The target is an MmcQ-like protein from Pseudomonadota.

Target sequence: MQLDRVKSYLLSKPEAVEVYPFDNRTAVFKVQGKMFALLTRYQAKGLLNLKCQPDHAIELRDVFEEVIPAYHMNKRHWNSVMYEGSLPDGEIECLIDHSYALVVKGMKKSIKEGLVLRHGEMAVYGSDIQER

Starting nanobody (VHH), numbered sequentially rather than by an antibody scheme: QVQLQESGGGLVQPGGSLRLSCAASGGSLGNYTMSWVRQAPGEGREWVSSIFRDGGIAFYADSVKGRFTIARDNVKNTLYLLMDSLKSDDTAVYYCAKAGRIYKVETYEHWGQGTQVTVSS

A model of the two together, with the target as the first chain:
Amino acid sequence: MQLDRVKSYLLSKPEAVEVYPFDNRTAVFKVQGKMFALLTRYQAKGLLNLKCQPDHAIELRDVFEEVIPAYHMNKRHWNSVMYEGSLPDGEIECLIDHSYALVVKGMKKSIKEGLVLRHGEMAVYGSDIQER
Amino acid sequence: QVQLQESGGGLVQPGGSLRLSCAASGGSLGNYTMSWVRQAPGEGREWVSSIFRDGGIAFYADSVKGRFTIARDNVKNTLYLLMDSLKSDDTAVYYCAKAGRIYKVETYEHWGQGTQVTVSS
Repeated sequence: MQLDRVKSYLLSKPEAVEVYPFDNRTAVFKVQGKMFALLTRYQAKGLLNLKCQPDHAIELRDVFEEVIPAYHMNKRHWNSVMYEGSLPDGEIECLIDHSYALVVKGMKKSIKEGLVLRHGEMAVYGSDIQER
Repeated sequence: QVQLQESGGGLVQPGGSLRLSCAASGGSLGNYTMSWVRQAPGEGREWVSSIFRDGGIAFYADSVKGRFTIARDNVKNTLYLLMDSLKSDDTAVYYCAKAGRIYKVETYEHWGQGTQVTVSS
């Protein structure tokens, strides 16, 4: 998957914004002030850092060669995805959706209900919708 | 050592439904990412679906998305594949296995003996 396509998909998430809080090359993607993705490079490789439940983060690393412990971030809740490798675009998009949904699920009730009201449950949570 | 036994295959008409089961003995499925893989006559093995240890994340081949559902019951030590809207192209022997790398079926272990699914009018 190419960088411009990765950024386009990240910005397609409801109310996603791209910011540069550390330097002029590390793109951070936020929703309602919370980071759900980070684009960086390491040794000429593009890395996409995504949030994940700790047990799922480990399992993703076991089953996908392109998924490794997060570079420069909390390795328990974050993975790095080598998005330029052989992982299908649809799977990278699913991992982005999962990170976004997880971040929104951790928000205050009024904020996440507002997001759902403005955009719909499918746009916010995708197929990962689970009732409480 | 874990042993897997598939069941629930059979002959079904196009548009029909089947539920496959994969019973495990000699060990627990709860520590494994599990997959369904199918093999049509004269073809290689084709990955169908995988499910994470807790059942919380599942993946599907494009050819079966929206029609098949993978599920697991770790208390009953059983993996399932619910197949709806079956097509003739779904005719194959269906295997369950412990996944290695999801898209690399050569890394899979503990293969069952398979169950035949035939979709024909």

All structures and outcomes here are computational predictions, not assay results.

Would the A99V variant hurt the binder's grip on the target? No, binding is predicted to hold about steady. Ala99, in the binder's CDR3, has no lasting contact with the target, while the larger valine reaches target Val63. This added hydrophobic contact brings no clear gain, so the starting design remains the current lead.

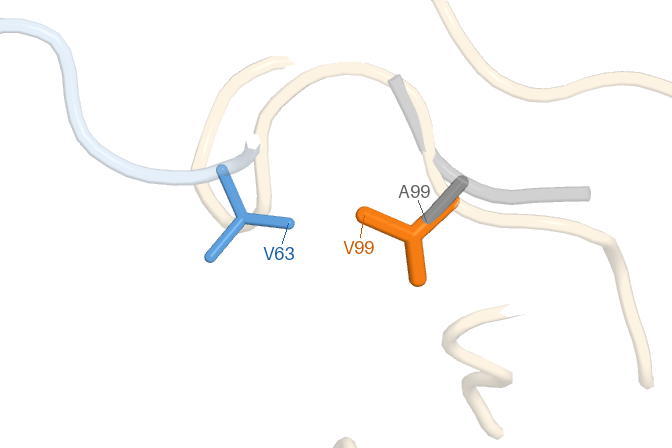
A99V beside target Val63, with the old side chain in gray, the new one in orange and the target in blue. In every panel, a dashed line is a polar contact in that particular model; the description keeps to bonds found in a majority of the models.

True or false: R53N strengthens binding to the target. False; predicted binding gets weaker. Arg53 in CDR2 forms salt bridges with target Glu59 and Asp62. Asparagine keeps the backbone hydrogen bond and packing with Glu59 and adds a side-chain hydrogen bond, but it makes neither salt bridge. A long, positive side chain seems to suit this acidic stretch of helix better than a short, neutral one.

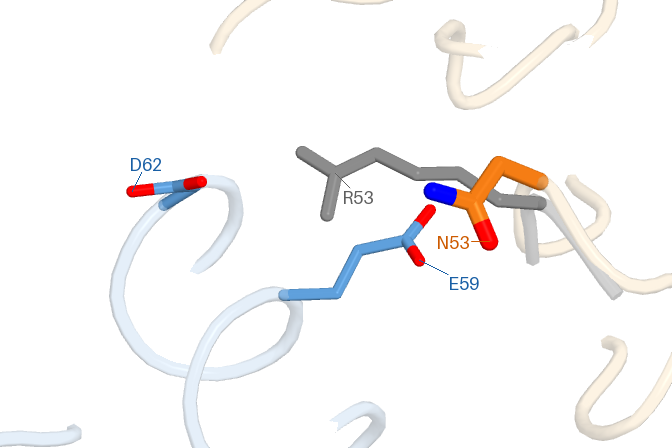
R53N with target Glu59 and Asp62.

What would you expect if T33R/F52R/R101V were applied to the binder? Expect much weaker binding, with no reliably modelled complex. In the current lead, Thr33 in CDR1 hydrogen-bonds to target Glu59, Phe52 in CDR2 lies against target His56, Glu59, Leu60 and Val63, and Arg101 in CDR3 hydrogen-bonds to the target backbone at Arg61 and Asp62. The new arginines may crowd the helix, and a valine side chain cannot make hydrogen bonds, but these effects cannot be separated here.

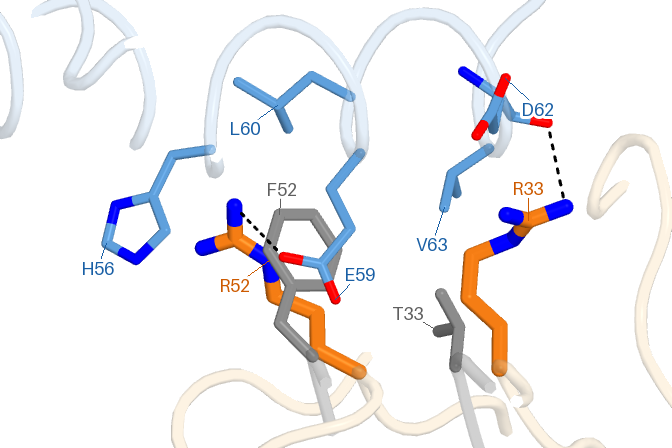
F52R and T33R with target His56, Glu59, Leu60, Asp62 and Val63.

Imagine a binder that differs from the current lead only by F52Y/K104R. How would its affinity compare? Predicted affinity is far lower, and the binder's placement becomes uncertain. Both substitutions look conservative. However, tyrosine adds a hydroxyl to a ring that rests against the target helix, and arginine reshapes the charged group with which Lys104 in CDR3 pairs with target Glu65. Either or both could be responsible.

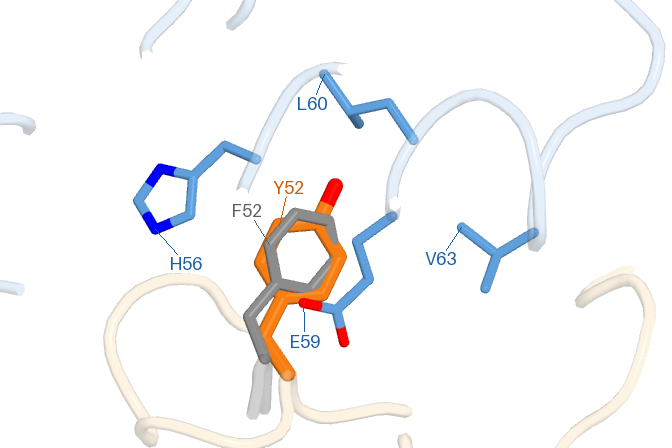
F52Y with target His56, Glu59, Leu60 and Val63.

Does the T33V variant lose affinity for the target? Yes, a large loss is predicted. Valine is about the size of binder Thr33 and still touches target Val63, but it lacks the hydroxyl that bonds to target Glu59. Binder Asp54 also ends up near Glu59, bringing like charges together. The hydroxyl therefore appears important for accommodating this glutamate.

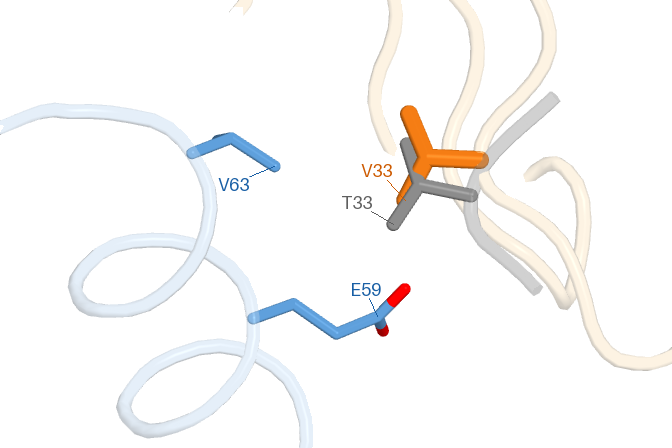
T33V with target Glu59 and Val63.

What's the effect of T33G/R53G/G56R on binding? Strongly negative in the prediction, which finds no dependable binding mode. The glycines remove the binder's Thr33 and Arg53 side chains, both partners of target Glu59, while arginine adds bulk where Gly56 in CDR2 only grazes target His56 and Gln130. Losing the Glu59 partners is a plausible cause, in line with the single substitutions at those positions, though the arginine may contribute.

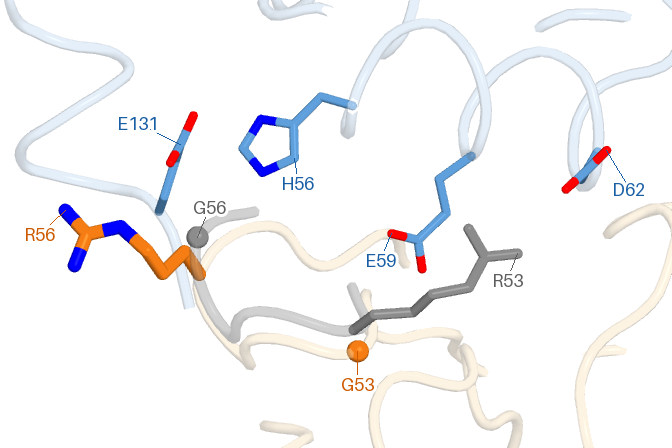
R53G and G56R with target His56, Glu59, Asp62 and Glu131.

Would D54L/Y103I/K104Y hurt the binder's grip? Yes, it is predicted to weaken binding greatly, leaving no trustworthy structure. In the current lead, Asp54 in CDR2 hydrogen-bonds to target His56. In CDR3, Tyr103 rests on target Phe64 and Pro88 and hydrogen-bonds to Glu91, while Lys104 pairs with target Glu65. Giving up polar partners in both loops at once probably costs too much.

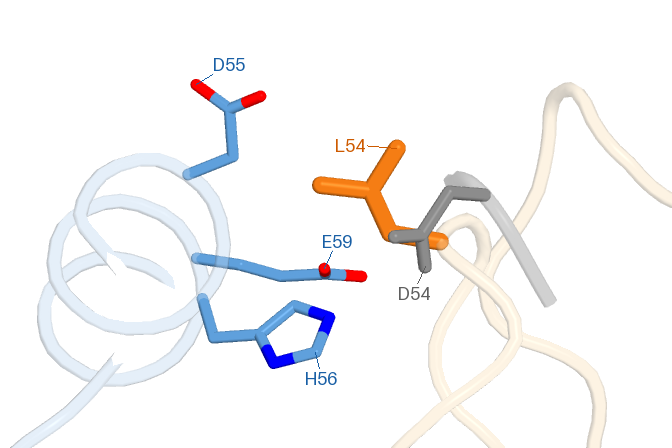
D54L with target Asp55, His56 and Glu59.

True or false: G56R/I57T/Y103F strengthens binding. False; modelled binding gets much weaker. Binder Arg56 only brushes target Gln130, and Thr57 gives up most of the packing that Ile57 in CDR2 has with target His56 and His98. Binder Phe103 contacts target Phe64, Leu87 and Pro88 but cannot hydrogen-bond to Glu91. Elsewhere, binder Arg53 loses its salt bridge to target Asp62, and binder Asp54 its packing against target His56. The damage may be cumulative.

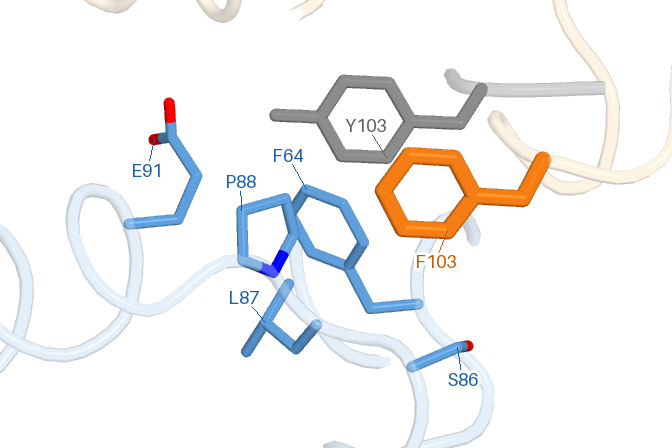
Y103F with target Phe64, Leu87, Pro88 and Glu91.

What would you expect from D54Y/I57N? Expect roughly unchanged binding, with the binder in a shifted position. Its Tyr54 lies against target Gln53, His56 and Glu131, hydrogen-bonding to Glu131 and, through its backbone, to Glu59, while its Asn57 makes no stable contact. Binder Phe52 trades target Val63 for Phe64, and binder Arg53 exchanges its salt bridges for a hydrogen bond to the backbone of target Asp55. Gains and losses seem to cancel, and the current lead stays.

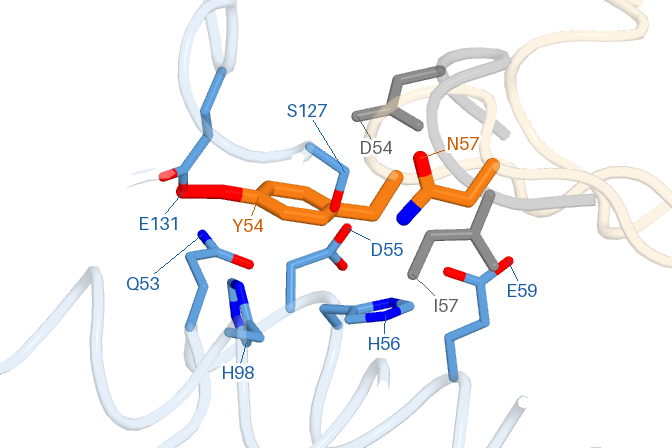
D54Y/I57N, with the old binder laid onto the new pose, near target Gln53, Asp55, His56, Glu59, His98 and Glu131.

Imagine that D54Y is the only change to the current lead. How would affinity compare? It is predicted to be far lower, with no convincing complex. A large ring replaces the small aspartate that bonds to target His56. Since the same tyrosine is tolerated alongside I57N, it may need the shifted arrangement, which binder Ile57 perhaps disfavors.

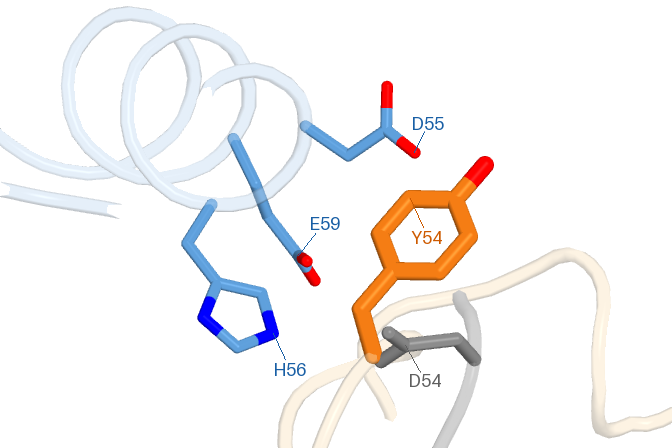
D54Y with target Asp55, His56 and Glu59.

Does the F52K/I102D variant lose affinity? Yes, computed affinity falls sharply, and the binder cannot be placed with confidence. Ile102 in CDR3 normally covers target Val63 and Phe64 and shares a backbone-to-backbone hydrogen bond with Val63, while binder Phe52 covers target Leu60 and Val63. Both substitutions would put a charge against a hydrophobic surface, which probably offers little return for the water that the charge must shed.

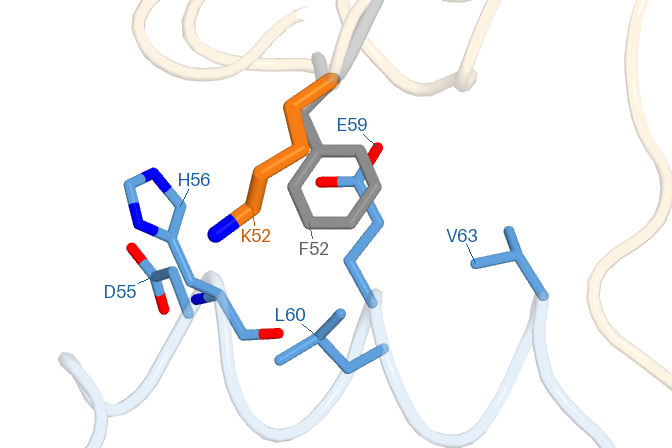
F52K, with the variant laid onto the earlier design's pose, near target His56, Glu59, Leu60 and Val63.

What's the effect of S28T/F52L/Y103R on binding? Positive, according to the prediction, and this variant becomes the current lead. Binder Leu52 keeps contact with target His56, Glu59 and Leu60 but not Val63, and binder Phe59 now reaches Leu60. Binder Arg103 retains only target Pro88, binder Arg53 loses its bridge to target Asp62, and position 28 in CDR1 has no steady contact before or after. Better packing around Leu60 may outweigh the losses, but no single substitution can be credited.

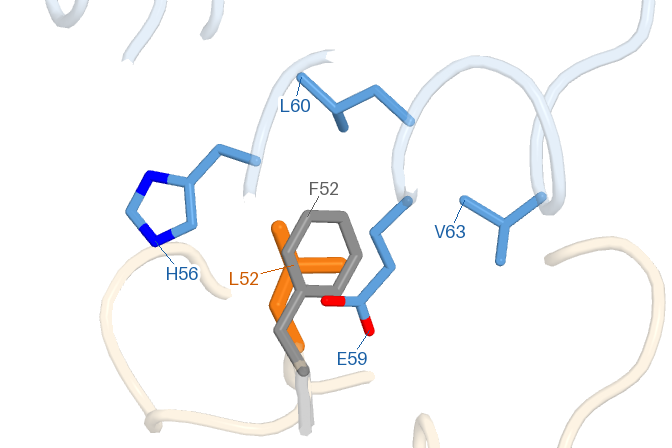
F52L with target His56, Glu59, Leu60 and Val63.

Would R103H/E109T hurt the binder's grip? No, it is predicted to improve it, and both substitutions are carried forward. Binder His103 keeps target Pro88 and regains both the packing against Phe64 and the hydrogen bond to Glu91. A ring with a hydrogen-bond donor seems well matched to this partly hydrophobic, partly acidic spot. Position 109 in CDR3 has no lasting target contact either way, though removing its negative charge could also help near an acidic surface.

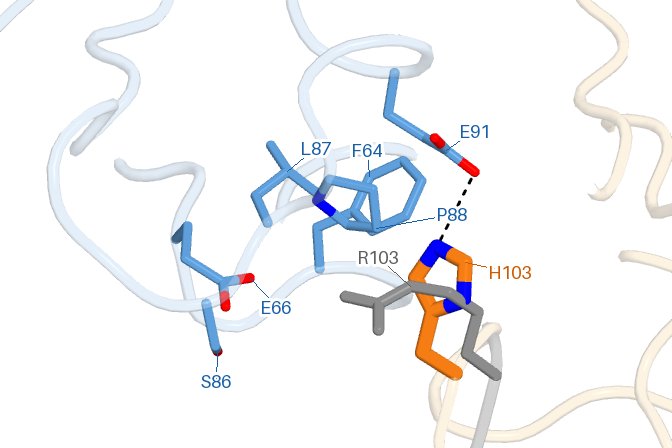
R103H with target Phe64, Pro88 and Glu91.

True or false: A99V strengthens binding when made in the current lead. True, predicted binding improves, and the substitution is kept. As before, binder Val99 reaches target Val63 where alanine does not. The contact may matter more now that binder Leu52 has left Val63, although other positions have changed too. A substitution that is neutral in one background can be useful in another.

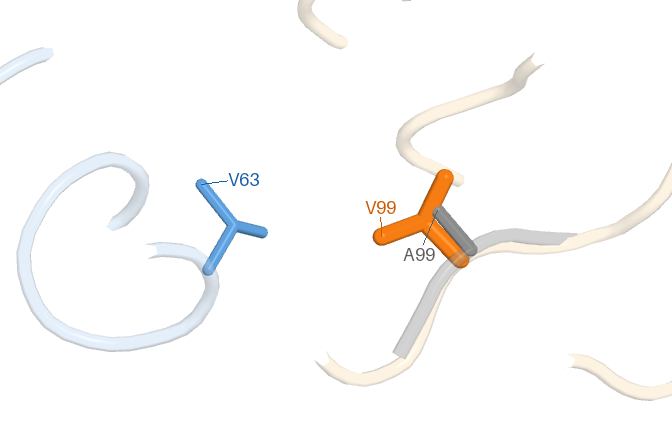
A99V with target Val63.

What would you expect if A58Y were applied? Expect much weaker binding. Ala58 in CDR2 only skims target Cys94. Tyrosine instead lies against target Gln130, and binder Val99 loses its contact with target Val63. The bulky ring may disturb how the binder sits, but these modest contact changes do not fully explain so large a drop.

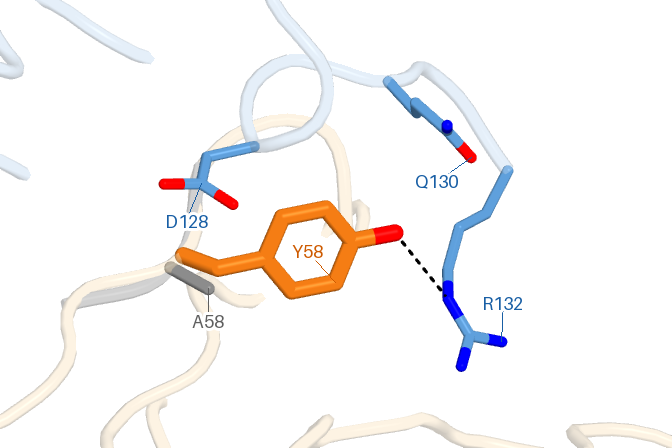
A58Y with target Asp128, Gln130 and Arg132.

Imagine a binder that differs from the current lead only by R101I. How would its affinity compare? Modelled affinity is far lower. Isoleucine still touches target Val63 and Glu65 but cannot replace the arginine's hydrogen bonds to the backbone of target Arg61 and Asp62. The binder shifts, parting its Asp54 from target His56 and its Val99 from target Val63. This suggests that Arg101 anchors the binder at the end of the helix.

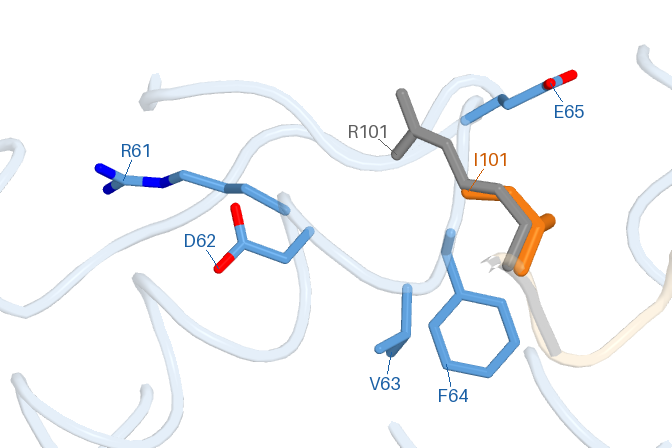
R101I with target Arg61, Asp62, Val63, Phe64 and Glu65.

Does the V99F variant lose affinity? Yes, the predicted loss is large. Unlike binder Val99, which rests on target Val63, phenylalanine finds no steady contact. Binder His103 also loses its hydrogen bond to target Glu91. New packing of binder Trp47 against Glu91 and a salt bridge from binder Arg101 to target Glu65 do not compensate. The ring is probably too large for the space that valine fills.

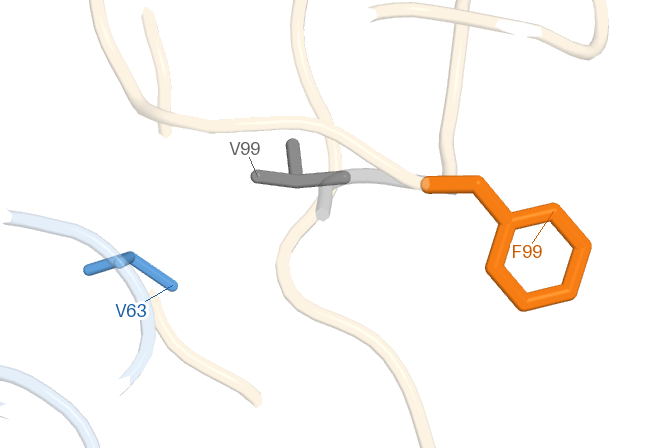
V99F with target Val63.

What's the effect of K104P on binding? Strongly negative, as computed. Proline removes the salt bridge from binder Lys104 to target Glu65 and may also distort CDR3. The changes extend to CDR2, where Leu52 and Asp54 both lose target His56. Although Leu52 gains target Val63 and binder Trp47 gains target Glu91, the lost charge, the constrained backbone or both appear to cost much more.

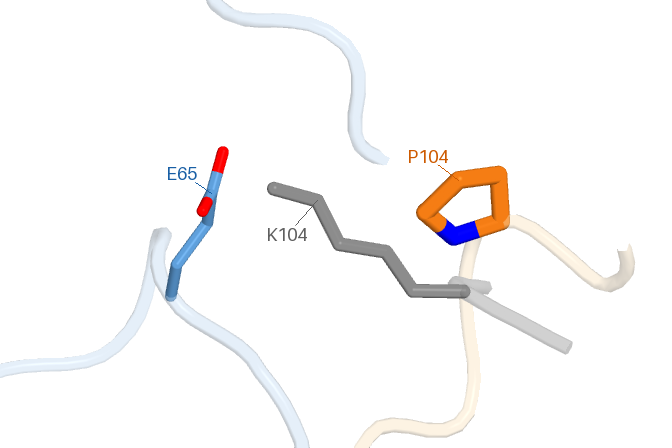
K104P with target Glu65.

The best design overall carries S28T/F52L/A99V/Y103H/E109T. It is predicted to bind far better than the starting nanobody, and its interface is modelled with confidence.

Final sequence: QVQLQESGGGLVQPGGSLRLSCAASGGTLGNYTMSWVRQAPGEGREWVSSILRDGGIAFYADSVKGRFTIARDNVKNTLYLLMDSLKSDDTAVYYCAKVGRIHKVETYTHWGQGTQVTVSS

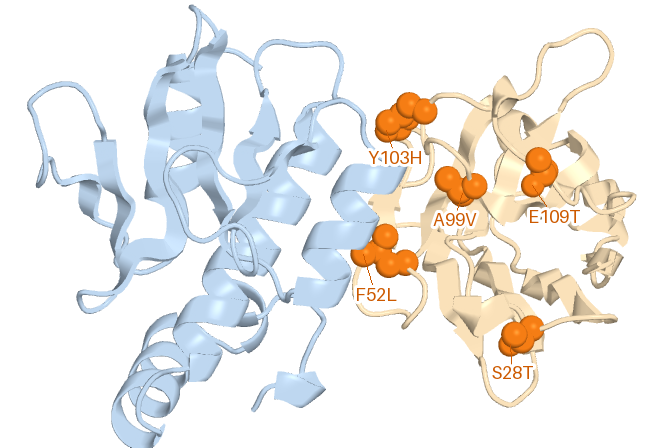
The whole final complex, with the target in pale blue, the binder in pale orange and the side chains that differ from the start as orange spheres.

The predictions favor a binder that covers the target's hydrophobic Leu60, Val63 and Phe64 while supplying partners for the acidic residues around them. In CDR1 and CDR2, that means a small hydroxyl-bearing side chain at 33 and a positive one at 53 for target Glu59, with Asp54 and Ile57 against target His56. Hydrophobic residues at binder positions 52 and 59, here leucine and phenylalanine, cover target Leu60.

In CDR3, they favor a compact valine at 99 for target Val63, at least in the final background, and arginine at 101 to hydrogen-bond to the target backbone. The best design also has hydrophobic Ile102 over target Val63 and Phe64, a hydrogen-bonding ring at 103 for target Phe64, Pro88 and Glu91, and lysine at 104 for target Glu65.

On the binder, the predictions argue against removing the hydroxyl at 33 or the arginines at 53 and 101, placing large rings at 58 or 99, putting proline at 104, or introducing tyrosine at 54 on its own. Charges at 52 or 102 and tyrosine at 52 also look risky, though they appear only in combination with other substitutions.